# Shaping a nanobody against a DUF7716 protein

The target is a DUF7716 domain-containing protein from Pseudomonadota.

Target sequence: MNKITTLRDVLDGIDRQPWDFALYMPHGVDWNEGTPCAVLNPDDFDNEPDPDRPRFAVDHGLHYALGIQVIKSVVENARAQRQGATVSDLVSAFVYYYDNDAYIDWSNG

Starting nanobody, numbered sequentially along the chain: QLQLVESGGGLVQAGGSMRLSCAASRNIRRWEMGWHRQAPGKQRELVAKIEDDITYYADSVKGRFTISRDNTKNTVYLQMNSLKVEDTAVYYCAARSPRSTEEYWGQGTQVTVSS

Backbone model:
Amino acid sequence: MNKITTLRDVLDGIDRQPWDFALYMPHGVDWNEGTPCAVLNPDDFDNEPDPDRPRFAVDHGLHYALGIQVIKSVVENARAQRQGATVSDLVSAFVYYYDNDAYIDWSNG
Amino acid sequence: QLQLVESGGGLVQAGGSMRLSCAASRNIRRWEMGWHRQAPGKQRELVAKIEDDITYYADSVKGRFTISRDNTKNTVYLQMNSLKVEDTAVYYCAARSPRSTEEYWGQGTQVTVSS
């Protein structure tokens, strides 16, 4: 059942999210732990060539951000770098990947 | 932080064409990019913007101006055709990430259209 949740809940619970779904985020707002969002099936629409927007995403002003498998890899990478990574750390890693299509690197800082 | 640098402005005769460029200091693939202009004594106004493949144009420039981007060069363009004296203004490049409310602006480039 499609529902609005928070970025914190998605990142903390990434292992329980459907692996073939994607995270949909609002545009034009600061992304933080409390940002409302949804994990949705991107295959509800034709995928070519543009990002798909399931009806739920359209109705709630949400846009495709990253696939769940990618976010899971981001969270795993972050936790491998920082034992006890906080939700704030996970948000930083997620946002960095979203911006750069690359994992954040904390080894130099 | 994102730095934006406009280029391509100058003096052009009415009816002429000019292309402005805006180079970004980082990846802008997912960003809303736009051009604004401000004529002397007037408020800054949106001219054109692009997010993904979706474009918007102010009525005063529609059909004459084209916004485009090259994500491999982190650059946004404004092609201006059939220029009019009333297009004279300082043109500013603007950028906003989908994930924040922060806006970034270039320093502007002067476009002067002579009759």
């Amino acid at each position: 059942m499609n529902k609005i949740t928070t970025l914190r809940d998605v990142l903390d619970g990434i292992d329980r999210q459907p692996w073939d779904f994607a995270l949909y985020m609002p545009h034009g707002v600061d992304w933080n732990e409390g940002t409302p969002c949804a994990v949705l099936n991107p295959d509800d629409f034709d995928n070519e060539p543009d990002p798909d927007r399931p009806r739920f995403a359209v109705d709630h002003g949400l846009h495709y951000a990253l696939g769940i498998q990618v976010i899971k890899s981001v969270v795993e990478n972050a936790r491998a770098q920082r034992q006890g990574a906080t939700v704030s750390d996970l948000v930083s890693a997620f946002v960095y990947y979203y911006d750069n299509d690359a994992y954040i690197d904390w080894s130099n800082g | 932080q994102l730095q934006l640098v406009e280029s391509g402005g100058g003096l052009v005769q009415a009816g002429g064409s000019m292309r402005l460029s805006c180079a970004a200091s980082r990846n802008i693939r997912r960003w809303e990019m736009g051009w604004h202009r401000q004529a002397p004594g007037k408020q800054r106004e949106l001219v054109a913007k692009i997010e993904d493949d979706i474009t918007y144009y102010a009525d005063s420039v529609k059909g004459r101006f084209t916004i485009s981007r090259d994500n491999t060069k982190n650059t946004v363009y404004l092609q201006m055709n059939s220029l009019k004296v009333e297009d004279t203004a300082v043109y500013y490049c603007a950028a906003r990430s989908p994930r924040s409310t922060e806006e970034y602006w270039g320093q502007g480039t002067q476009v002067t259209v002579s009759s």

All structures here are computer models, and every effect on binding is predicted from them rather than measured.

## The binder's three loops

What happens on changing the binder's arginine 99 to glycine? This CDR3 residue has no dependable contacts to describe, because the starting design cannot be placed on the target with confidence. The candidate scores below the start and is set aside. Its placement is also uncertain, so no contact explains the drop.

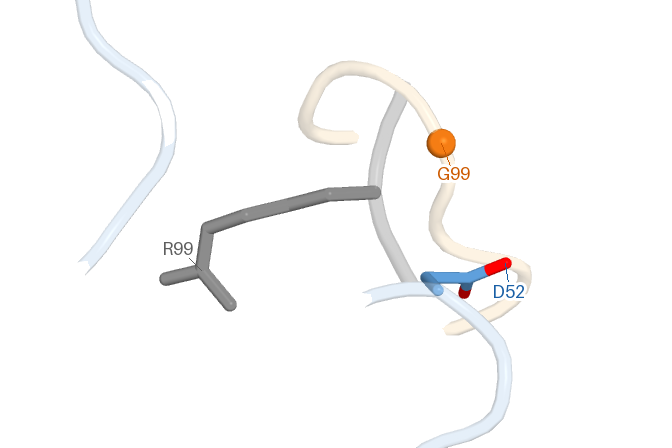
Arginine 99 to glycine near target Asp52, with the old binder laid onto the new pose, the old side chain gray, the new one orange and the target blue. The close-ups each come from a single predicted structure, whose polar contacts are dashed; the discussion ignores those that don't recur across predictions.

What about glutamate 51 to methionine, in CDR2 of the same unsettled starting design? This replacement is expected to enhance affinity, and the candidate becomes the best design so far. The binder now takes a defined position, with its Met51 against target His27. A flexible, uncharged side chain may lie against that ring more comfortably than a carboxylate does.

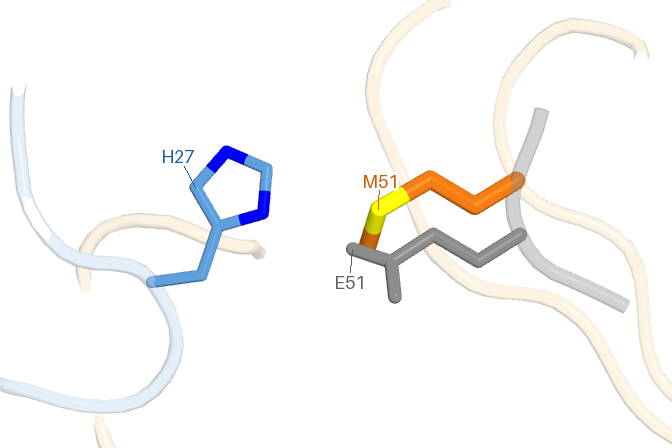
Glutamate 51 to methionine, beside target His27.

With Met51 in place, how does arginine 29 to valine fare? This CDR1 arginine forms a salt bridge with target Asp101. The modelled interaction gets weaker, so the arginine stays. The candidate has no reliable placement, possibly because a short, neutral valine cannot supply the charge pairing that helps orient the loop.

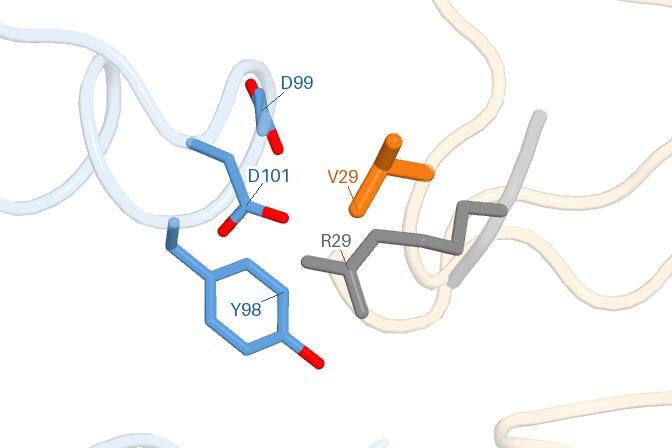
Arginine 29 to valine, with target Tyr98, Asp99 and Asp101.

What comes of two CDR3 replacements, arginine 96 to threonine and arginine 99 to serine? Binder Arg96 only grazes target Gly28. Binder Arg99 makes a backbone-to-backbone hydrogen bond with target Trp31, rests against the target's Trp31, Val95, Tyr98 and Asp99, and forms a salt bridge with that aspartate.

The candidate scores above the best design so far, and both replacements are kept. Binder Thr96 has no lasting contact, while Ser99 retains the backbone bond and packing with target Trp31 and hydrogen-bonds to target Asp99. CDR1 gains too: its Arg26 hydrogen-bonds to target Asn100, its Asn27 leans on the same residue, and the binder's own Trp31 bonds to the backbone of target Asp99. Shedding bulk may let the loops seat more closely.

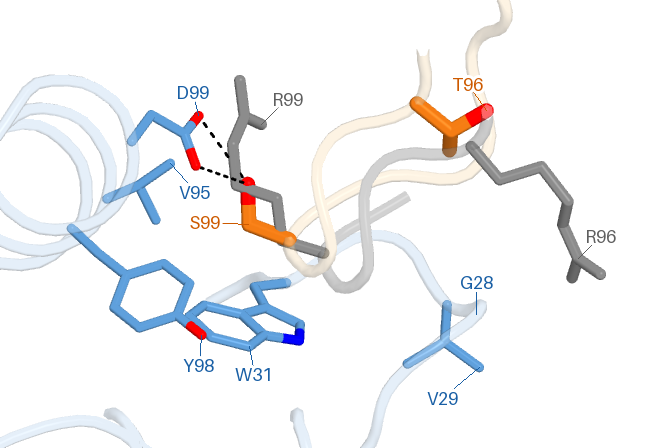
Arginine 96 to threonine and arginine 99 to serine, with target Gly28, Trp31, Tyr98 and Asp99.

Next in CDR3, what does threonine 101 to tyrosine do? The threonine nestles against target Val29 and Asp30, hydrogen-bonding to the aspartate through both backbone and side chain. The replacement is predicted to be very harmful and is dropped. No clear binding position emerges, suggesting that a large ring cannot stand in for a compact hydroxyl-bearing residue so near the target loop.

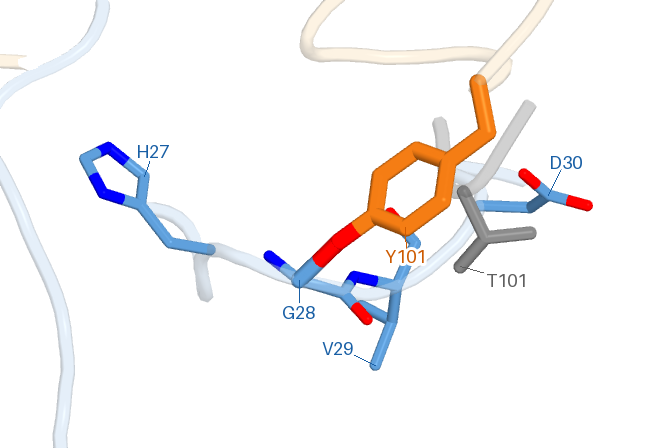
Threonine 101 to tyrosine, along target His27, Gly28, Val29 and Asp30.

## Around the target's helix end and Asp101

How does the design respond to arginine 26 to glutamine together with serine 97 to tyrosine? Binder Arg26 hydrogen-bonds to target Asn100, and binder Ser97 to target Asp99. The modelled interaction gets much weaker, and neither replacement is kept. The binder's position becomes uncertain; a shorter reach at 26 or crowding at 97 could be responsible.

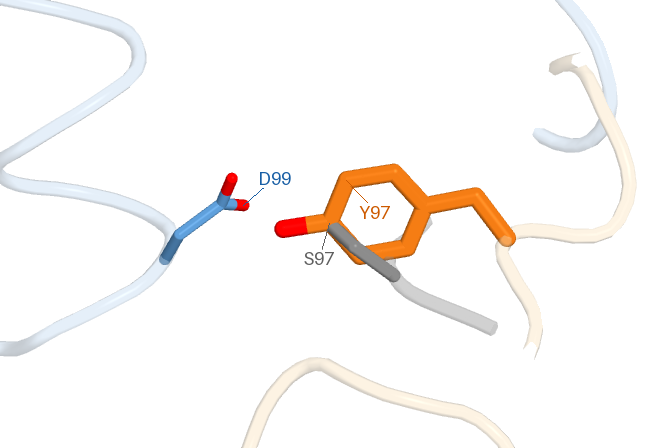
Serine 97 to tyrosine near target Asp99, overlaid on the earlier design's pose.

What follows from arginine 30 to serine in CDR1? The arginine lies against target Tyr98, hydrogen-bonds to its backbone and forms a salt bridge with target Asp101. This candidate is expected to reduce affinity sharply, so Arg30 remains in the binder. The model finds no dependable fit, probably because serine has neither the length nor the charge to link those two target residues.

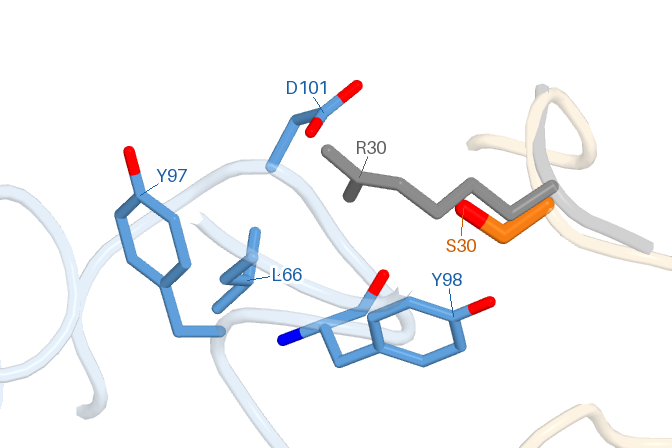
Arginine 30 to serine, laid onto the earlier pose with target Leu66, Tyr97, Tyr98 and Asp101.

And arginine 30 to isoleucine with serine 99 to glutamate? The arginine engages target Tyr98 and Asp101, and the serine engages target Trp31 and Asp99. The pair scores far below the best design so far and is discarded. With no trustworthy placement, the cause is a guess: isoleucine cannot form the salt bridge, and glutamate would bring negative charge toward target Asp99.

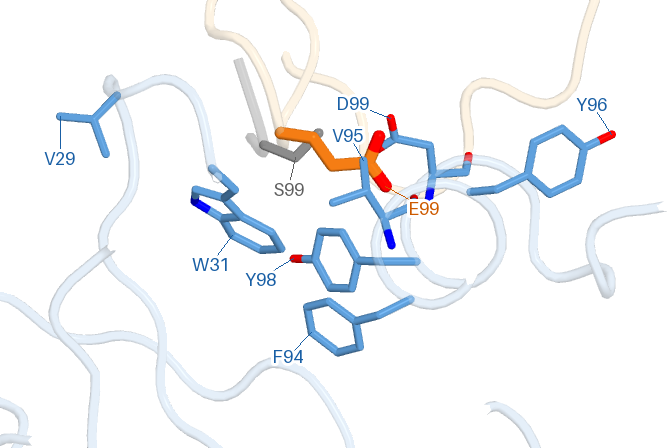
Serine 99 to glutamate, laid onto the earlier pose near target Trp31, Val95, Tyr98 and Asp99.

What if CDR1 takes both arginine 29 to valine and arginine 30 to histidine? Each arginine pairs with target Asp101, and the second also holds target Tyr98. The combination is predicted to be harmful and is not adopted. Binder His30 still touches Tyr98, but lacks the bond to its backbone, and binder Val29 makes no consistent contact. Losing both salt bridges plausibly contributes.

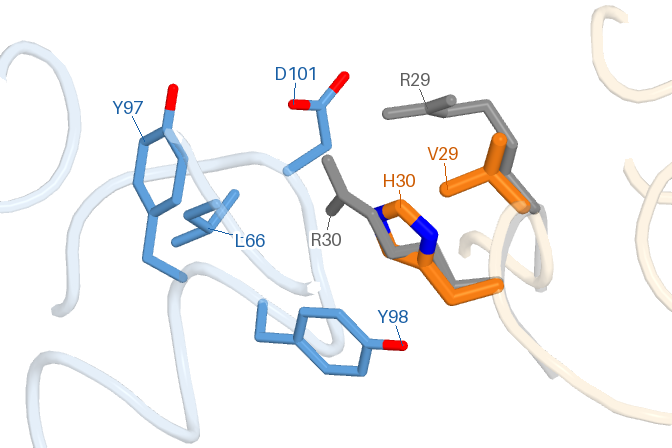
Arginine 29 to valine and arginine 30 to histidine, facing target Tyr98 and Asp101.

What difference does serine 99 to threonine make? The binder's serine sits against target Trp31, bonds to its backbone and hydrogen-bonds to target Asp99. The modelled interaction gets weaker, so serine stays.

Threonine preserves the contacts with target Trp31 and adds packing against target Val95 and Tyr98, while the backbone of binder Pro98 gains a bond to that tryptophan. However, position 99 no longer bonds to target Asp99. Also lost are binder Asn27's contact with target Asn100, binder Trp31's bond to the Asp99 backbone, and a bond from binder Thr101 to target Asp30. The extra methyl group seems to shift the binder, trading polar contacts for packing.

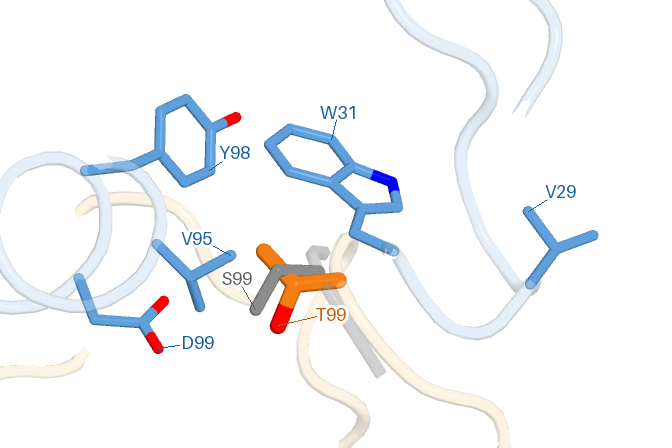
Serine 99 to threonine, among target Val29, Trp31, Val95, Tyr98 and Asp99.

How does arginine 29 to lysine work alongside arginine 30 to histidine? Both arginines bridge to target Asp101, with the second also gripping target Tyr98. This pair is expected to reduce affinity and is left behind. Binder Lys29 maintains its salt bridge, whereas His30 keeps only the packing against target Tyr98. That points toward the lost polar contacts at position 30, although the histidine is not tested alone.

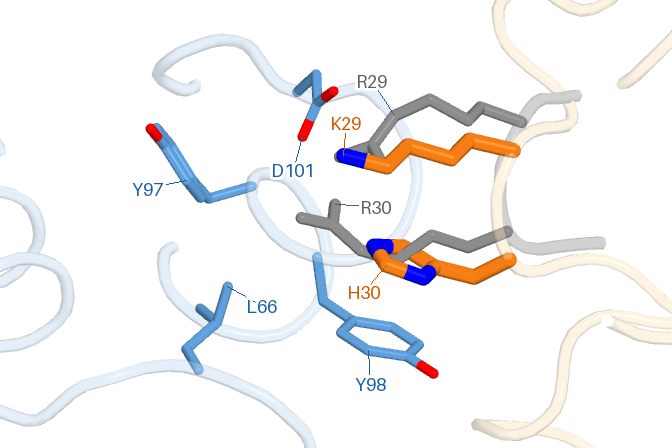
Arginine 29 to lysine and arginine 30 to histidine, facing target Tyr98 and Asp101.

What is the effect of serine 99 to tyrosine, where the binder's serine links target Trp31 and Asp99? The candidate scores far below the best design so far and goes no further. It cannot be positioned reliably. The ring is probably too bulky and rigid for a spot where the two backbones come close enough to bond.

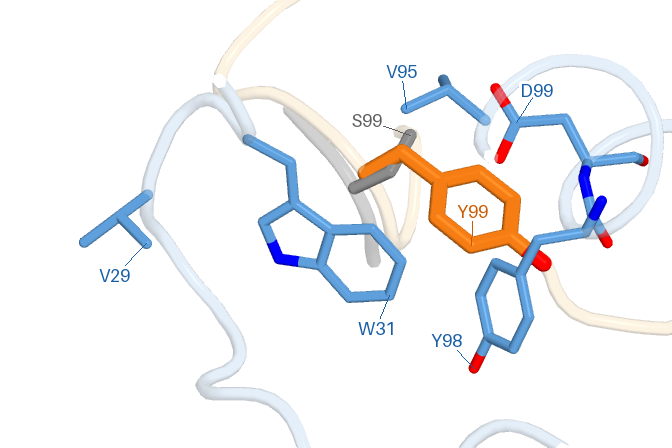
Serine 99 to tyrosine, overlaid on the earlier pose with target Trp31, Val95, Tyr98 and Asp99.

Back in CDR1, what about arginine 30 to leucine? The arginine combines packing and a hydrogen bond at target Tyr98 with a salt bridge to target Asp101. Leucine is predicted to be very harmful and is rejected. As with serine here, no settled arrangement appears, which suggests that hydrophobic bulk cannot substitute for arginine's charged, hydrogen-bonding tip.

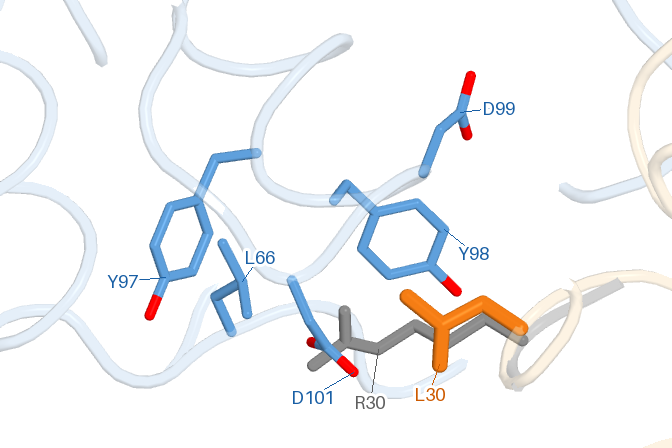
Arginine 30 to leucine, overlaid on the earlier pose near target Leu66, Tyr98 and Asp101.

What happens on reverting serine 99 to arginine while keeping binder Thr96? The serine's partners are still target Trp31 and Asp99. The reversal is expected to reduce affinity, so serine is retained. Arginine keeps the backbone bond and recovers its broad packing and its salt bridge to target Asp99. Yet the binder's Trp31 and Ser97 lose their bonds to that aspartate, and its Asn27 leaves target Asn100. Serine thus has a predicted benefit of its own, perhaps by leaving room for other residues to engage.

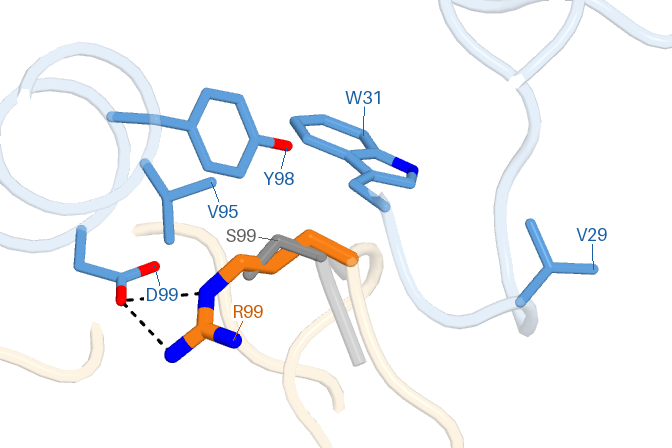
Serine 99 to arginine, among target Val29, Trp31, Val95, Tyr98 and Asp99.

And if arginine 29 to tyrosine accompanies serine 99 to arginine? The outgoing arginine pairs with target Asp101, and the serine with target Trp31 and Asp99. The modelled interaction gets much weaker, and the candidate is dropped. Its binding position is unclear; removing a CDR1 charge may compound the cost of a large residue at 99.

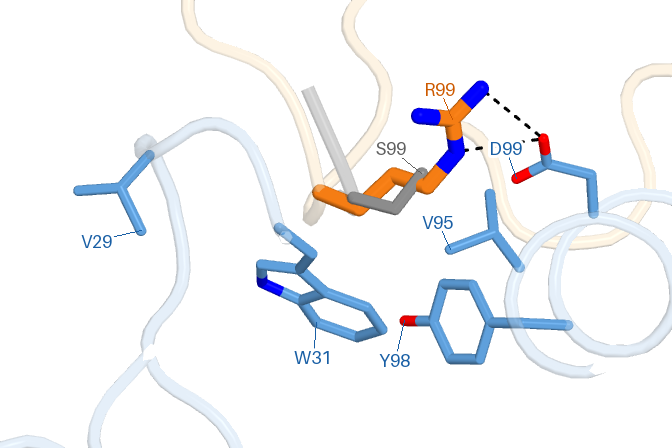
Serine 99 to arginine in the paired candidate, with target Trp31, Val95, Tyr98 and Asp99.

Where do arginine 30 to lysine and serine 99 to aspartate lead? The arginine spans target Tyr98 and Asp101, while the serine bonds to target Trp31 and Asp99. Together they are predicted to be strongly harmful, and neither is carried forward. No convincing placement results. Aspartate may repel target Asp99, and lysine may not reproduce arginine's hydrogen bonding, but the effects cannot be separated.

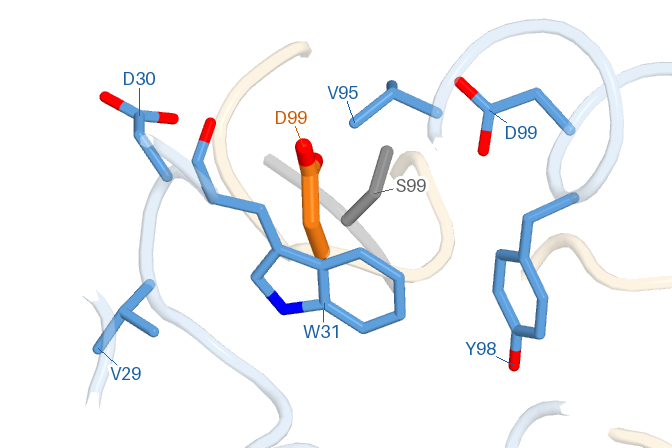
Serine 99 to aspartate, laid onto the earlier pose near target Asp30, Trp31 and Asp99.

## CDR3 along the target loop from His27 to Trp31

What results from arginine 29 to serine plus serine 100 to phenylalanine? Binder Arg29 pairs with target Asp101, whereas binder Ser100 only brushes target Val29 and Asp30. The candidate scores far below the best design so far, which stands. The model cannot settle on a position, perhaps because the salt bridge is gone, the ring crowds the target loop, or both.

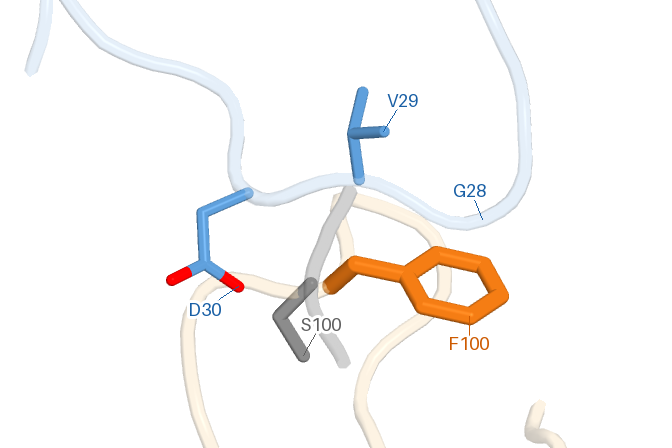
Serine 100 to phenylalanine, beside target Gly28, Val29 and Asp30.

How does glutamate 102 to threonine turn out? This CDR3 glutamate has no regular contact with the target. The replacement is expected to enhance affinity greatly, making this the best design so far. Binder Thr102 just skims target Asp30, and binder Ser100 gains a hydrogen bond to that aspartate. These modest changes do not fully explain so large a gain. Removing a negative charge near target Asp30 may ease repulsion and let CDR3 settle.

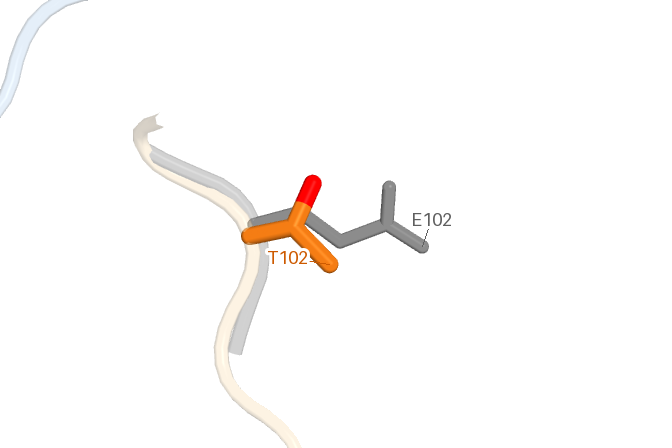
Glutamate 102 to threonine, with no target residue close enough to be drawn.

With Thr102 carried forward, what do proline 98 to alanine and serine 99 to glycine do? The binder's proline rests against target His27 and Tyr98 and shares a backbone bond with target Gly28. Its serine now touches target Tyr98 as well as Trp31 and Asp99.

The modelled interaction gets much weaker, and both replacements are discarded. Alanine keeps the proline's contacts, but glycine retains only the backbone bond to target Trp31. The missing serine side chain may matter, as may the flexibility that both replacements add.

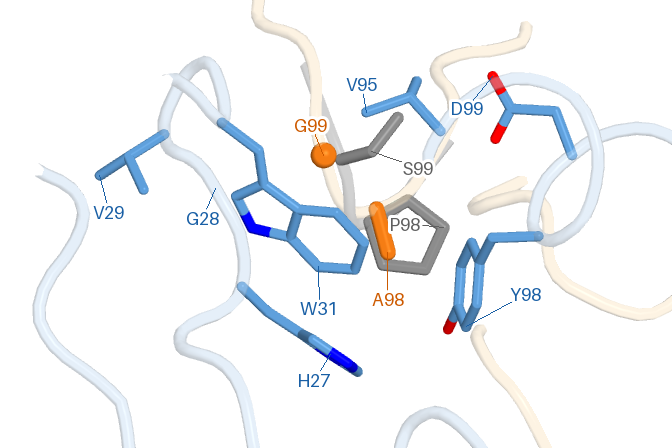
Proline 98 to alanine and serine 99 to glycine, with target His27, Gly28, Trp31, Tyr98 and Asp99.

## The interface as a whole

The best design overall combines glutamate 51 to methionine, arginine 96 to threonine, arginine 99 to serine and glutamate 102 to threonine. It scores far above the start, and its interface is predicted with moderate confidence.

Final sequence: QLQLVESGGGLVQAGGSMRLSCAASRNIRRWEMGWHRQAPGKQRELVAKIMDDITYYADSVKGRFTISRDNTKNTVYLQMNSLKVEDTAVYYCAATSPSSTTEYWGQGTQVTVSS

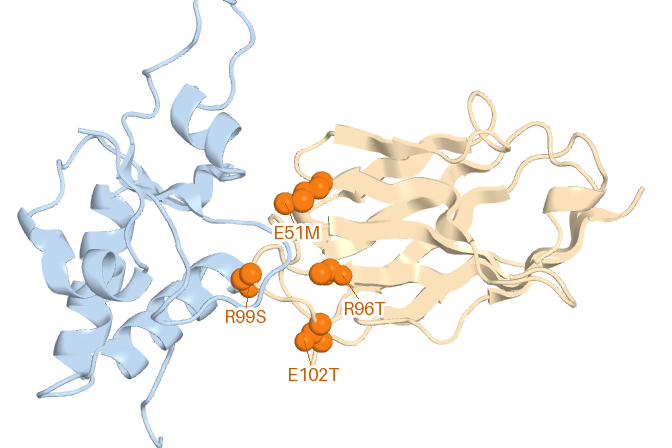
The whole final complex, with the target pale blue, the binder pale orange and side chains that differ from the start as orange spheres.

What does this target want from a binder? Around its helix end, the predictions favor positive charge and hydrogen bonding from CDR1. Binder Arg29 and Arg30 pair with target Asp101, and Arg30 also holds target Tyr98. The binder's Arg26, Asn27 and Trp31 add contacts with target Asn100 and Asp99.

Along the target loop, the predictions favor compact CDR3 residues. Binder Pro98, Ser99 and Ser100 bond backbone to backbone with target Gly28, Trp31 and Val29, respectively. Small hydroxyl-bearing side chains serve the aspartates: binder Ser97 and Ser99 reach target Asp99, while binder Ser100 and Thr101 reach target Asp30. Neutral residues are preferred to glutamate at binder positions 51 and 102, with methionine lying against target His27.

The models argue against giving up the arginines at binder positions 29 and 30, placing aromatic rings in the close-fitting stretch of CDR3, or bringing acidic side chains near the target's aspartates. At binder position 99, they favor a serine that preserves the surrounding hydrogen bonds over larger residues that pack more broadly.